Designing a minibinder against a DUF3558 protein

Our target is a DUF3558 domain-containing protein from Blastococcus sp. CT_GayMR19. The site is a surface of strands bordered by glycine-rich loops and a short helix.

Target sequence: MGAPPPVEPCSLLGDEEMAGILSEQLPADEGAVTVTSESSSLGGGGTCTYSWTRDTWGEGSGKEFTITLMSPTDLTYSAAIGERTPIEGVGDEAFVTSENYFARVGDVVVHLVNLQETPEASVAVLTAAAGKL

Our 78-residue starting binder: FSPEEMIRMAREAKATLRAILEDLKDDEAENAVFLKKLIRNYIELLDYVIEQGGKGPAKPLHQAELLVARHKRYKARQ

Co-folded model of the target and the binder:
Amino acid sequence: MGAPPPVEPCSLLGDEEMAGILSEQLPADEGAVTVTSESSSLGGGGTCTYSWTRDTWGEGSGKEFTITLMSPTDLTYSAAIGERTPIEGVGDEAFVTSENYFARVGDVVVHLVNLQETPEASVAVLTAAAGKL
Amino acid sequence: FSPEEMIRMAREAKATLRAILEDLKDDEAENAVFLKKLIRNYIELLDYVIEQGGKGPAKPLHQAELLVARHKRYKARQ
């Protein structure tokens, strides 16, 4: 048995799967969702930046968000400041504080920055990401 | 990094993020408003790092790099 491959954060939720999640969670009247993504060594590594658009949006009107994988000892997670709102049923522990969504599965934390949409859409993305761990 | 180095780096990161807030101060586009909100939240985390004497992993300092890069992408689209 060899070492498992490193978890690449963009591989947790590919572009098509992410587009499906967003399409399911967001109003259909703004058109189809298109997602692209790029992994980044910035921020200490382990970050996937998702860029997304909808058919009804003009050129250059896309939005973006990040998913970052980190250790539970990272201060971004362990010292998340502000009132924590628990999220039930996601990983071993999950919560949101301000615009930061966190889910821990064992020794890995998924950090999602708010999508600029509904909290339900952010929770759906967080749930799907944590489920891949 | 030593605690002293972490504090220095947190202060530098905070100064950089404040400069971005100044650059965007009159920009009311949806994406600029949201970026400013994210930056303000992250400055609070950097203040916490300083208050705790620079203890902890370096990832909080490195996360500021993501916000700087996001600002660069935002400006490139204008």
């Amino acid at each position: 048995m060899g070492a498992p491959p490193p978890v690449e954060p963009c591989s947790l939720l590919g572009d098509e799967e992410m587009a499906g999640i967003l399409s399911e969670q967001l109003p259909a009247d703004e058109g189809a969702v298109t997602v692209t993504s790029e992994s980044s060594s910035l921020g200490g590594g382990g970050t996937c930046t998702y860029s997304w658009t909808r058919d009804t949006w003009g050129e250059g009107s896309g939005k973006e968000f990040t998913i970052t994988l980190m250790s539970p000892t990272d201060l971004t997670y362990s010292a998340a400041i502000g009132e924590r709102t628990p999220i039930e049923g996601v990983g071993d522990e999950a919560f949101v504080t301000s615009e930061n969504y966190f889910a821990r599965v064992g020794d890995v934390v998924v950090h999602l920055v708010n999508l600029q949409e509904t909290p339900e859409a952010s929770v759906a993305v967080l749930t799907a990401a944590a489920g891949k761990l | 990094f030593s605690p002293e180095e972490m504090i220095r780096m947190a202060r530098e990161a905070k100064a950089t993020l404040r400069a971005i807030l100044e650059d965007l101060k009159d920009d009311e586009a949806e994406n600029a408003v949201f970026l400013k909100k994210l930056i303000r939240n992250y400055i609070e985390l950097l203040d916490y790092v300083i208050e705790q004497g620079g203890k902890g992993p370096a990832k909080p300092l490195h996360q500021a790099e993501l916000l700087v890069a996001r600002h660069k992408r935002y400006k490139a689209r204008q």

Nothing here is measured: the structures and binding outcomes are all computed predictions. The binder meets the site mainly through its second and third helices. Each step makes substitutions in the best binder so far, which we call the reference.

Step 1. We begin with R73→K in helix 3, where arginine forms a salt bridge with target E64. There is reason to expect much weaker binding. No reliable bound arrangement emerges. Lysine keeps the charge, so arginine's reach or geometry may matter in this setting.

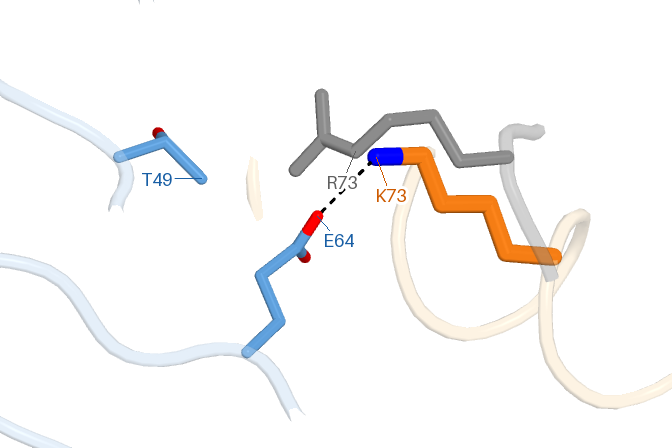
R73→K near target T49 and E64, with the old side chain gray, the new one orange and target residues blue. Each close-up shows one of several predicted models, with close polar atoms joined by dashes; the text follows the consensus of the predictions, so the two can differ.

Step 2. Next is E30→N + N31→D + R70→M. Binder E30 pairs with target K63, N31 hydrogen-bonds to target G62 and Q116, and R70 to target E64 and Q116. Computed against the reference, the outcome is strongly negative. The binder finds no convincing placement, perhaps because several polar links are disturbed together.

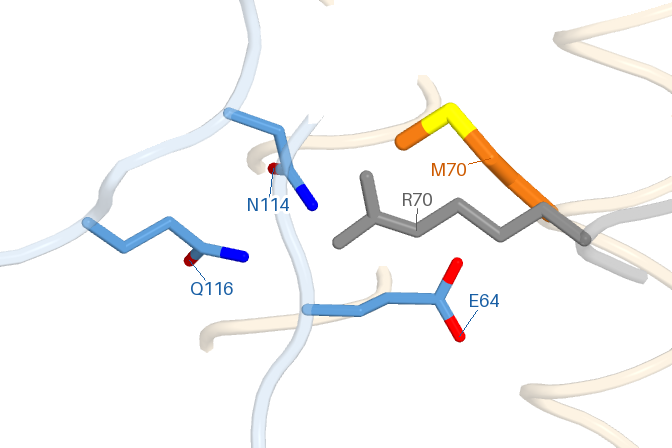
R70→M near target E64, N114 and Q116.

Step 3. Now consider N41→H + Q63→E + R70→F. N41 in helix 2 and Q63 in helix 3 only graze the target, while R70 makes the bonds just described. With these applied, predicted binding is enhanced, and this becomes the reference. H41 lies against target I81, T97 and S98, hydrogen-bonding to the last. E63 hydrogen-bonds to target T76 and H111, and F70 covers target E64, T66 and N114. These gains may outweigh the polar links lost at binder positions 30, 31 and 70, though we cannot apportion credit here.

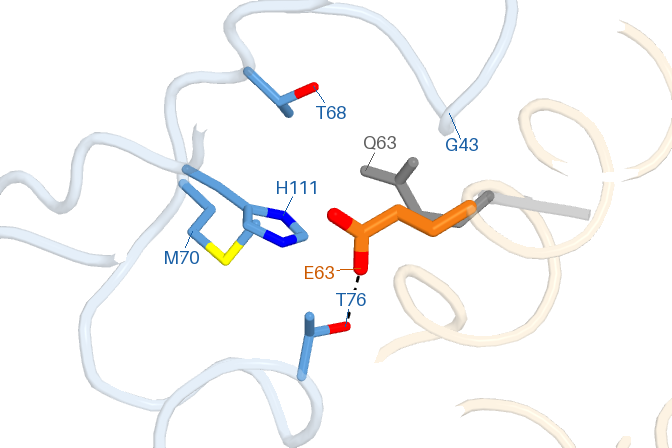
Q63→E among target G43, T68, M70, T76 and H111.

Step 4. In L45→F + E65→A + L66→K, the first position rests on target L75 and T76, and the other two on target L42. We can expect far weaker binding. The complex is unresolved; extra bulk at 45, lost packing at 65 or a partly buried charge at 66 could each be responsible.

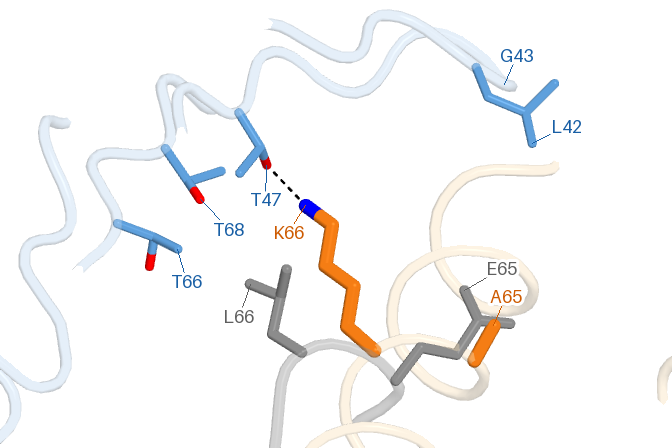
L66→K and E65→A near target L42, G43, T47, T66 and T68.

Step 5. L45→M + L66→I + R73→Y changes the same two leucines and the arginine paired with target E64. The computed outcome is sharply negative, with no dependable placement. Tyrosine cannot make that salt bridge, although the reshaped hydrophobic side chains may also contribute.

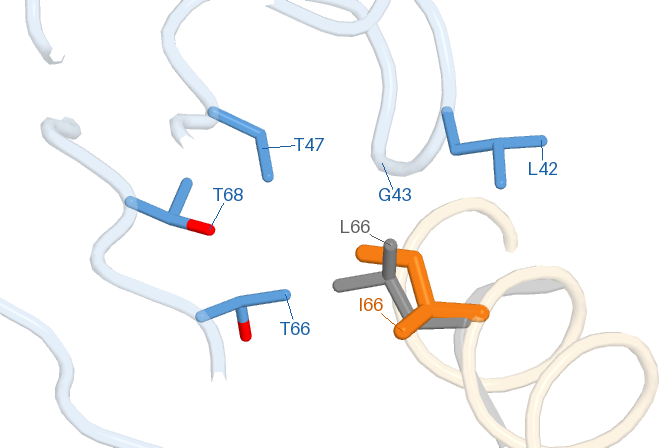
L66→I laid onto the reference pose, near target L42, G43, T47, T66 and T68.

Step 6. H62→Y replaces a helix 3 ring lying against target G43 and G44. With it applied, modelled binding is reduced. Tyrosine keeps both contacts, and its backbone hydrogen-bonds to that of target G43, so the contacts do not explain the decline.

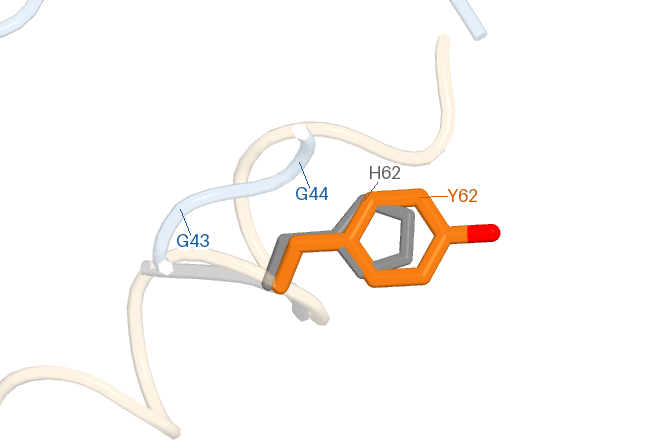
H62→Y beside target G43 and G44.

Step 7. R73→M alters only the arginine that leans on and pairs with target E64. There is reason to expect a large loss of binding. No clear complex forms, suggesting that a long neutral chain cannot replace the positive charge.

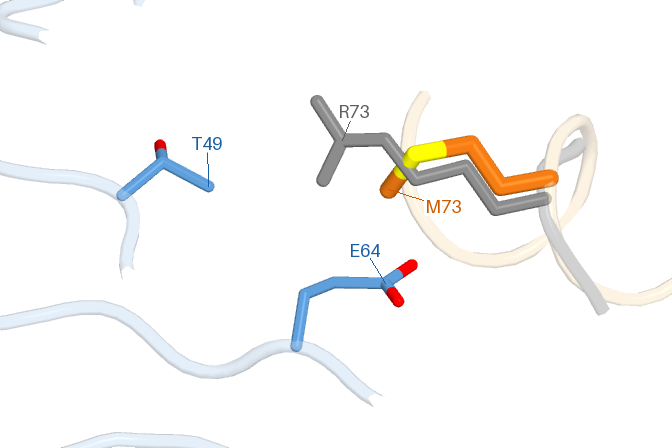
R73→M laid onto the reference pose, near target T49 and E64.

Step 8. E65→M changes a helix 3 glutamate resting on target L42. Against the reference, the computed effect is strongly negative, and the binder's position becomes uncertain. Methionine would seem a natural partner for leucine, so that contact offers no explanation.

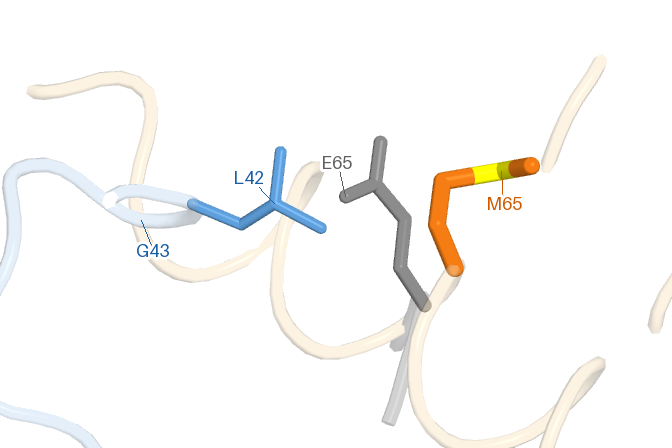
E65→M beside target L42 and G43.

Step 9. Y42→A + P60→M involves two marginal contacts: Y42 brushes target T76, N100 and H111, and P60 brushes target L75 and T76. Predicted binding is greatly reduced, leaving no trustworthy contacts to inspect. Perhaps the binder's own shape suffers, since proline near a helix's start can set its geometry and alanine can leave a cavity.

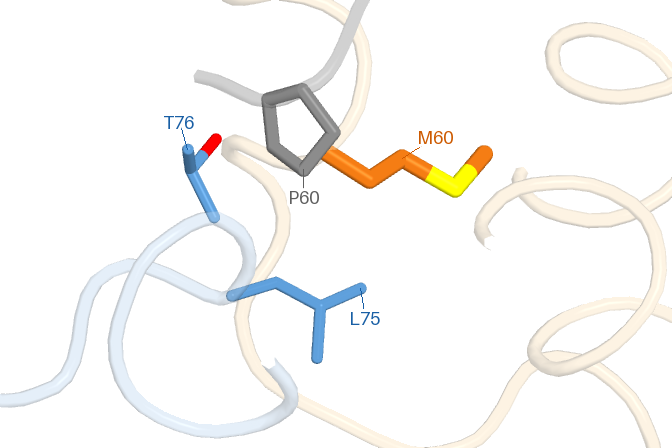
P60→M near target L75 and T76.

Step 10. F34→L + L45→F exchanges side chains along helix 2. F34 covers target E99, N114 and Q116, while L45 meets target L75 and T76. We expect much weaker binding. The binder has no settled position, possibly because one patch is underfilled or the other crowded.

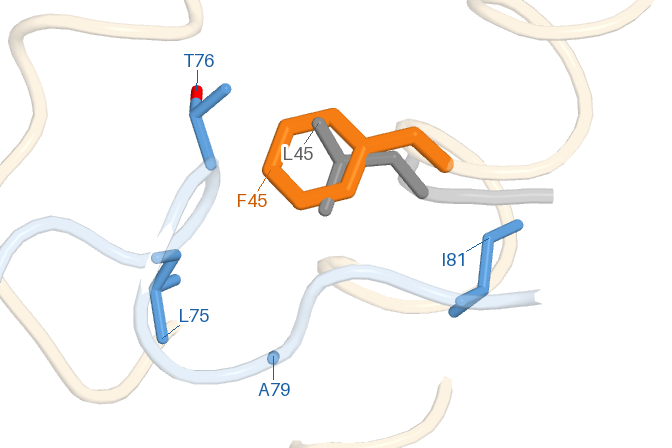
L45→F among target L75, T76, A79 and I81.

Step 11. H41→N restores the starting residue where histidine touches target I81, T97 and S98. The computed outcome is heavily negative. Asparagine reaches only target S98, without the hydrogen bond. This isolates one part of step 3 and suggests that the ring's broader coverage matters.

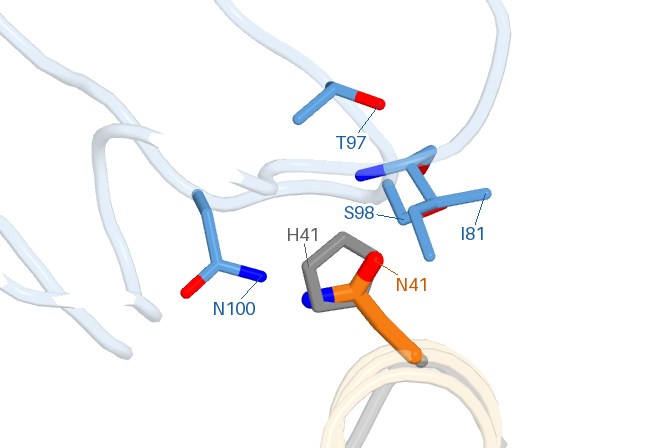
H41→N near target I81, T97, S98 and N100.

Step 12. Y42→Q replaces the tyrosine that skims target T76, N100 and H111. With it applied, predicted binding is enhanced, giving a new reference. Glutamine makes no lasting contact itself. Binder H41 gains target N100 and binder L66 trades target G43 for T66, while binder P57 and E63 each lose a contact. The benefit may be indirect, through how the helices settle.

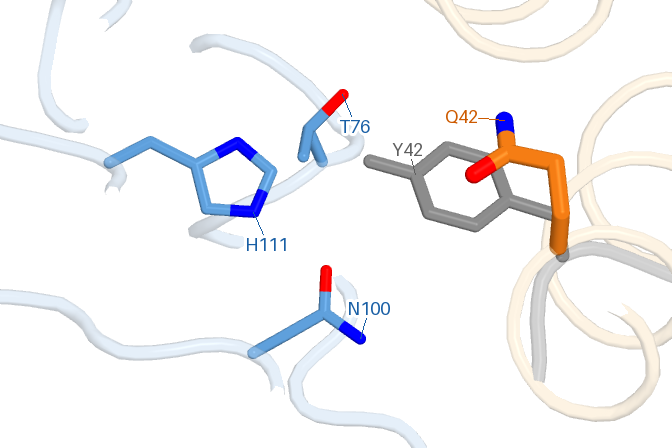
Y42→Q near target T76, N100 and H111.

Step 13. H62→D changes the histidine now lying on target L42 and G43. There is reason to expect far weaker binding. No credible arrangement appears; a short, charged carboxylate probably covers this loop poorly compared with a ring.

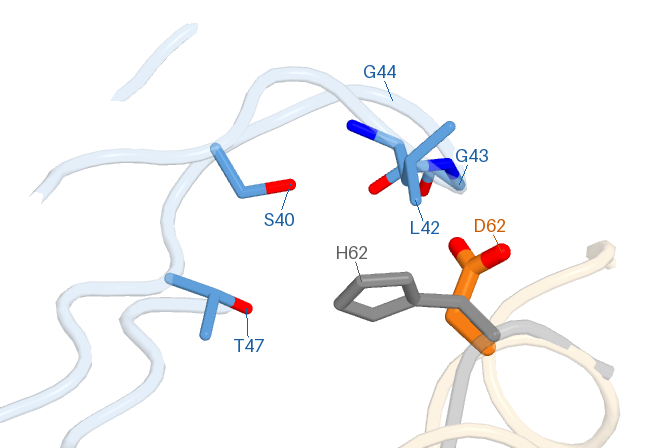
H62→D laid onto the reference pose, near target S40, L42, G43, G44 and T47.

Step 14. Take K59→S + R73→K. K59, at the start of helix 3, touches target M70 and D74 and bonds to the target's G43 backbone. R73 now bonds to the target's G62 backbone. The computed outcome is positive, and both substitutions enter the reference. S59 hydrogen-bonds to target D74 and T76, K73 rests on target E64, and binder E63 shifts its hydrogen bond from target T76 to H111. Serine may suit this polar patch, but its effect is not isolated. Compared with step 1, lysine at 73 seems to depend on its surroundings.

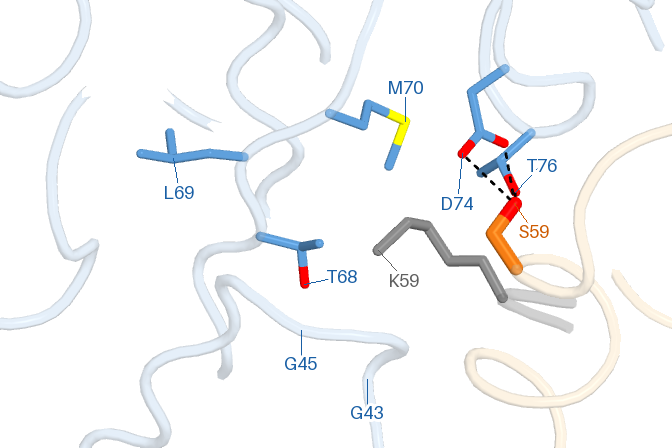
K59→S near target G43, M70, D74 and T76.

Step 15. In K55→R + P60→A + F70→L, the first two positions just skim target L75, whereas F70 spans target E64, F65, T66 and N114. With these applied, modelled binding is greatly reduced. L70 retains only target N114, and binder H41 and Y48 lose target T97 and I81, respectively. Losing the broad ring is a plausible cause, though the proline may matter too.

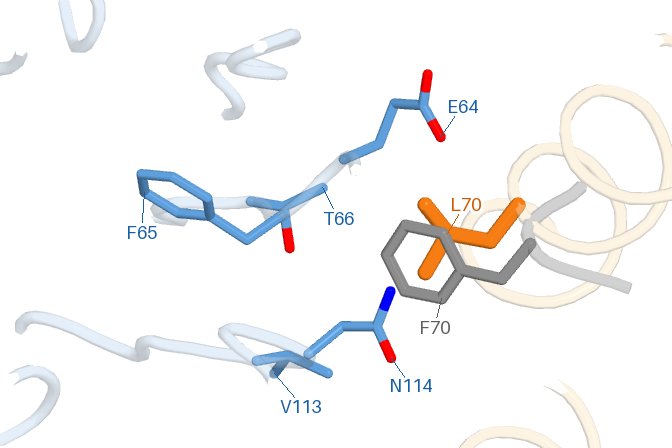
F70→L among target E64, F65, T66, V113 and N114.

Step 16. E44→K + H62→Y changes a glutamate against target I81 and the histidine against target G43 and G44. We expect binding to be about the same, and the reference stays. K44 scarcely reaches target I81, Y62 meets target L42 and G43, and binder K37 and H41 lose some packing. Given step 6, either lysine compensates or this background tolerates tyrosine better.

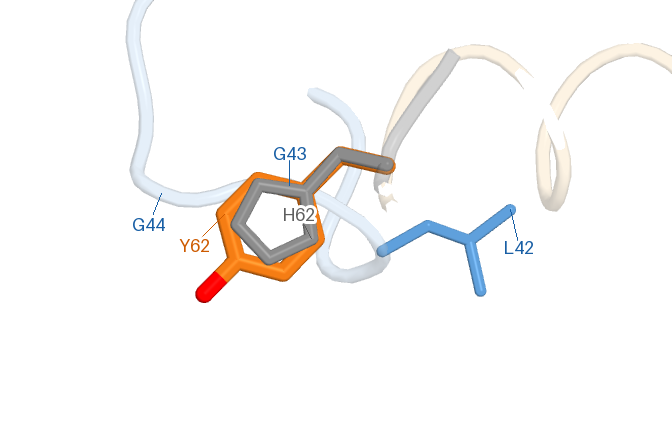
H62→Y beside target L42, G43 and G44.

Step 17. R77→Y sits at the end of helix 3, where arginine bonds to the target's G62 backbone and forms a salt bridge with target E64. The computed outcome is strongly negative. The complex is no longer well defined, plausibly because tyrosine cannot supply that combination of charge and hydrogen bonding.

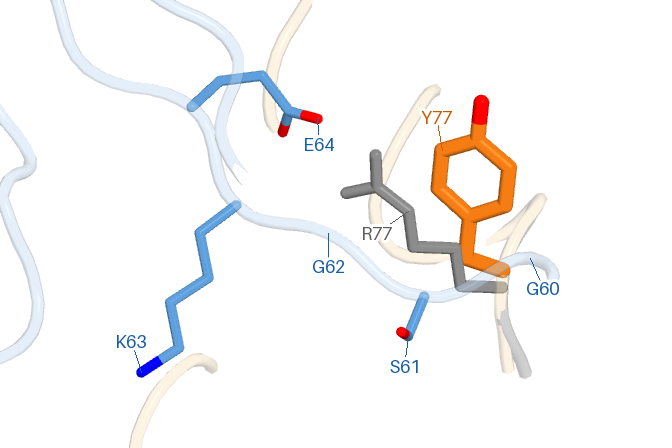
R77→Y laid onto the reference pose, near target G60, S61, G62, K63 and E64.

The best design is therefore the one from step 14, carrying N41→H + Y42→Q + K59→S + Q63→E + R70→F + R73→K. It is predicted to bind far better than the start, and its interface is modelled with confidence.

Final sequence: FSPEEMIRMAREAKATLRAILEDLKDDEAENAVFLKKLIRHQIELLDYVIEQGGKGPASPLHEAELLVAFHKKYKARQ

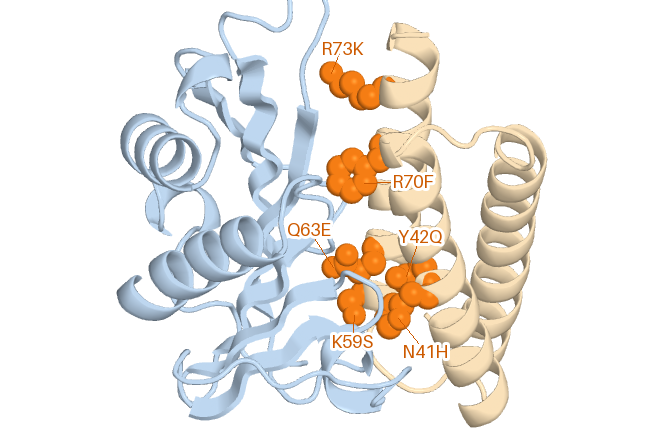
The final complex, with the target pale blue, the binder pale orange and side chains that differ from the start as orange spheres.

So what does this target want? On helix 2, the predictions most clearly favor histidine at 41, spanning target I81, T97 and S98. Binder F34, L38, L45 and Y48 supply the surrounding packing, K37 pairs with target E99, and glutamine is preferred to tyrosine at 42.

On helix 3, they favor serine at 59 and glutamate at 63 for hydrogen bonds, with leucine at 66 and phenylalanine at 70 for packing, though that evidence comes from combined substitutions. They also favor histidine at 62, glutamate at 65, and positive side chains at 73 and 77 beside target E64.

The predictions argue against removing those positive charges, shrinking the ring at 41, or placing aspartate at 62 or methionine at 65. More tentatively, they discourage smaller residues at 34 and 70, phenylalanine at 45, and replacing the proline at 60.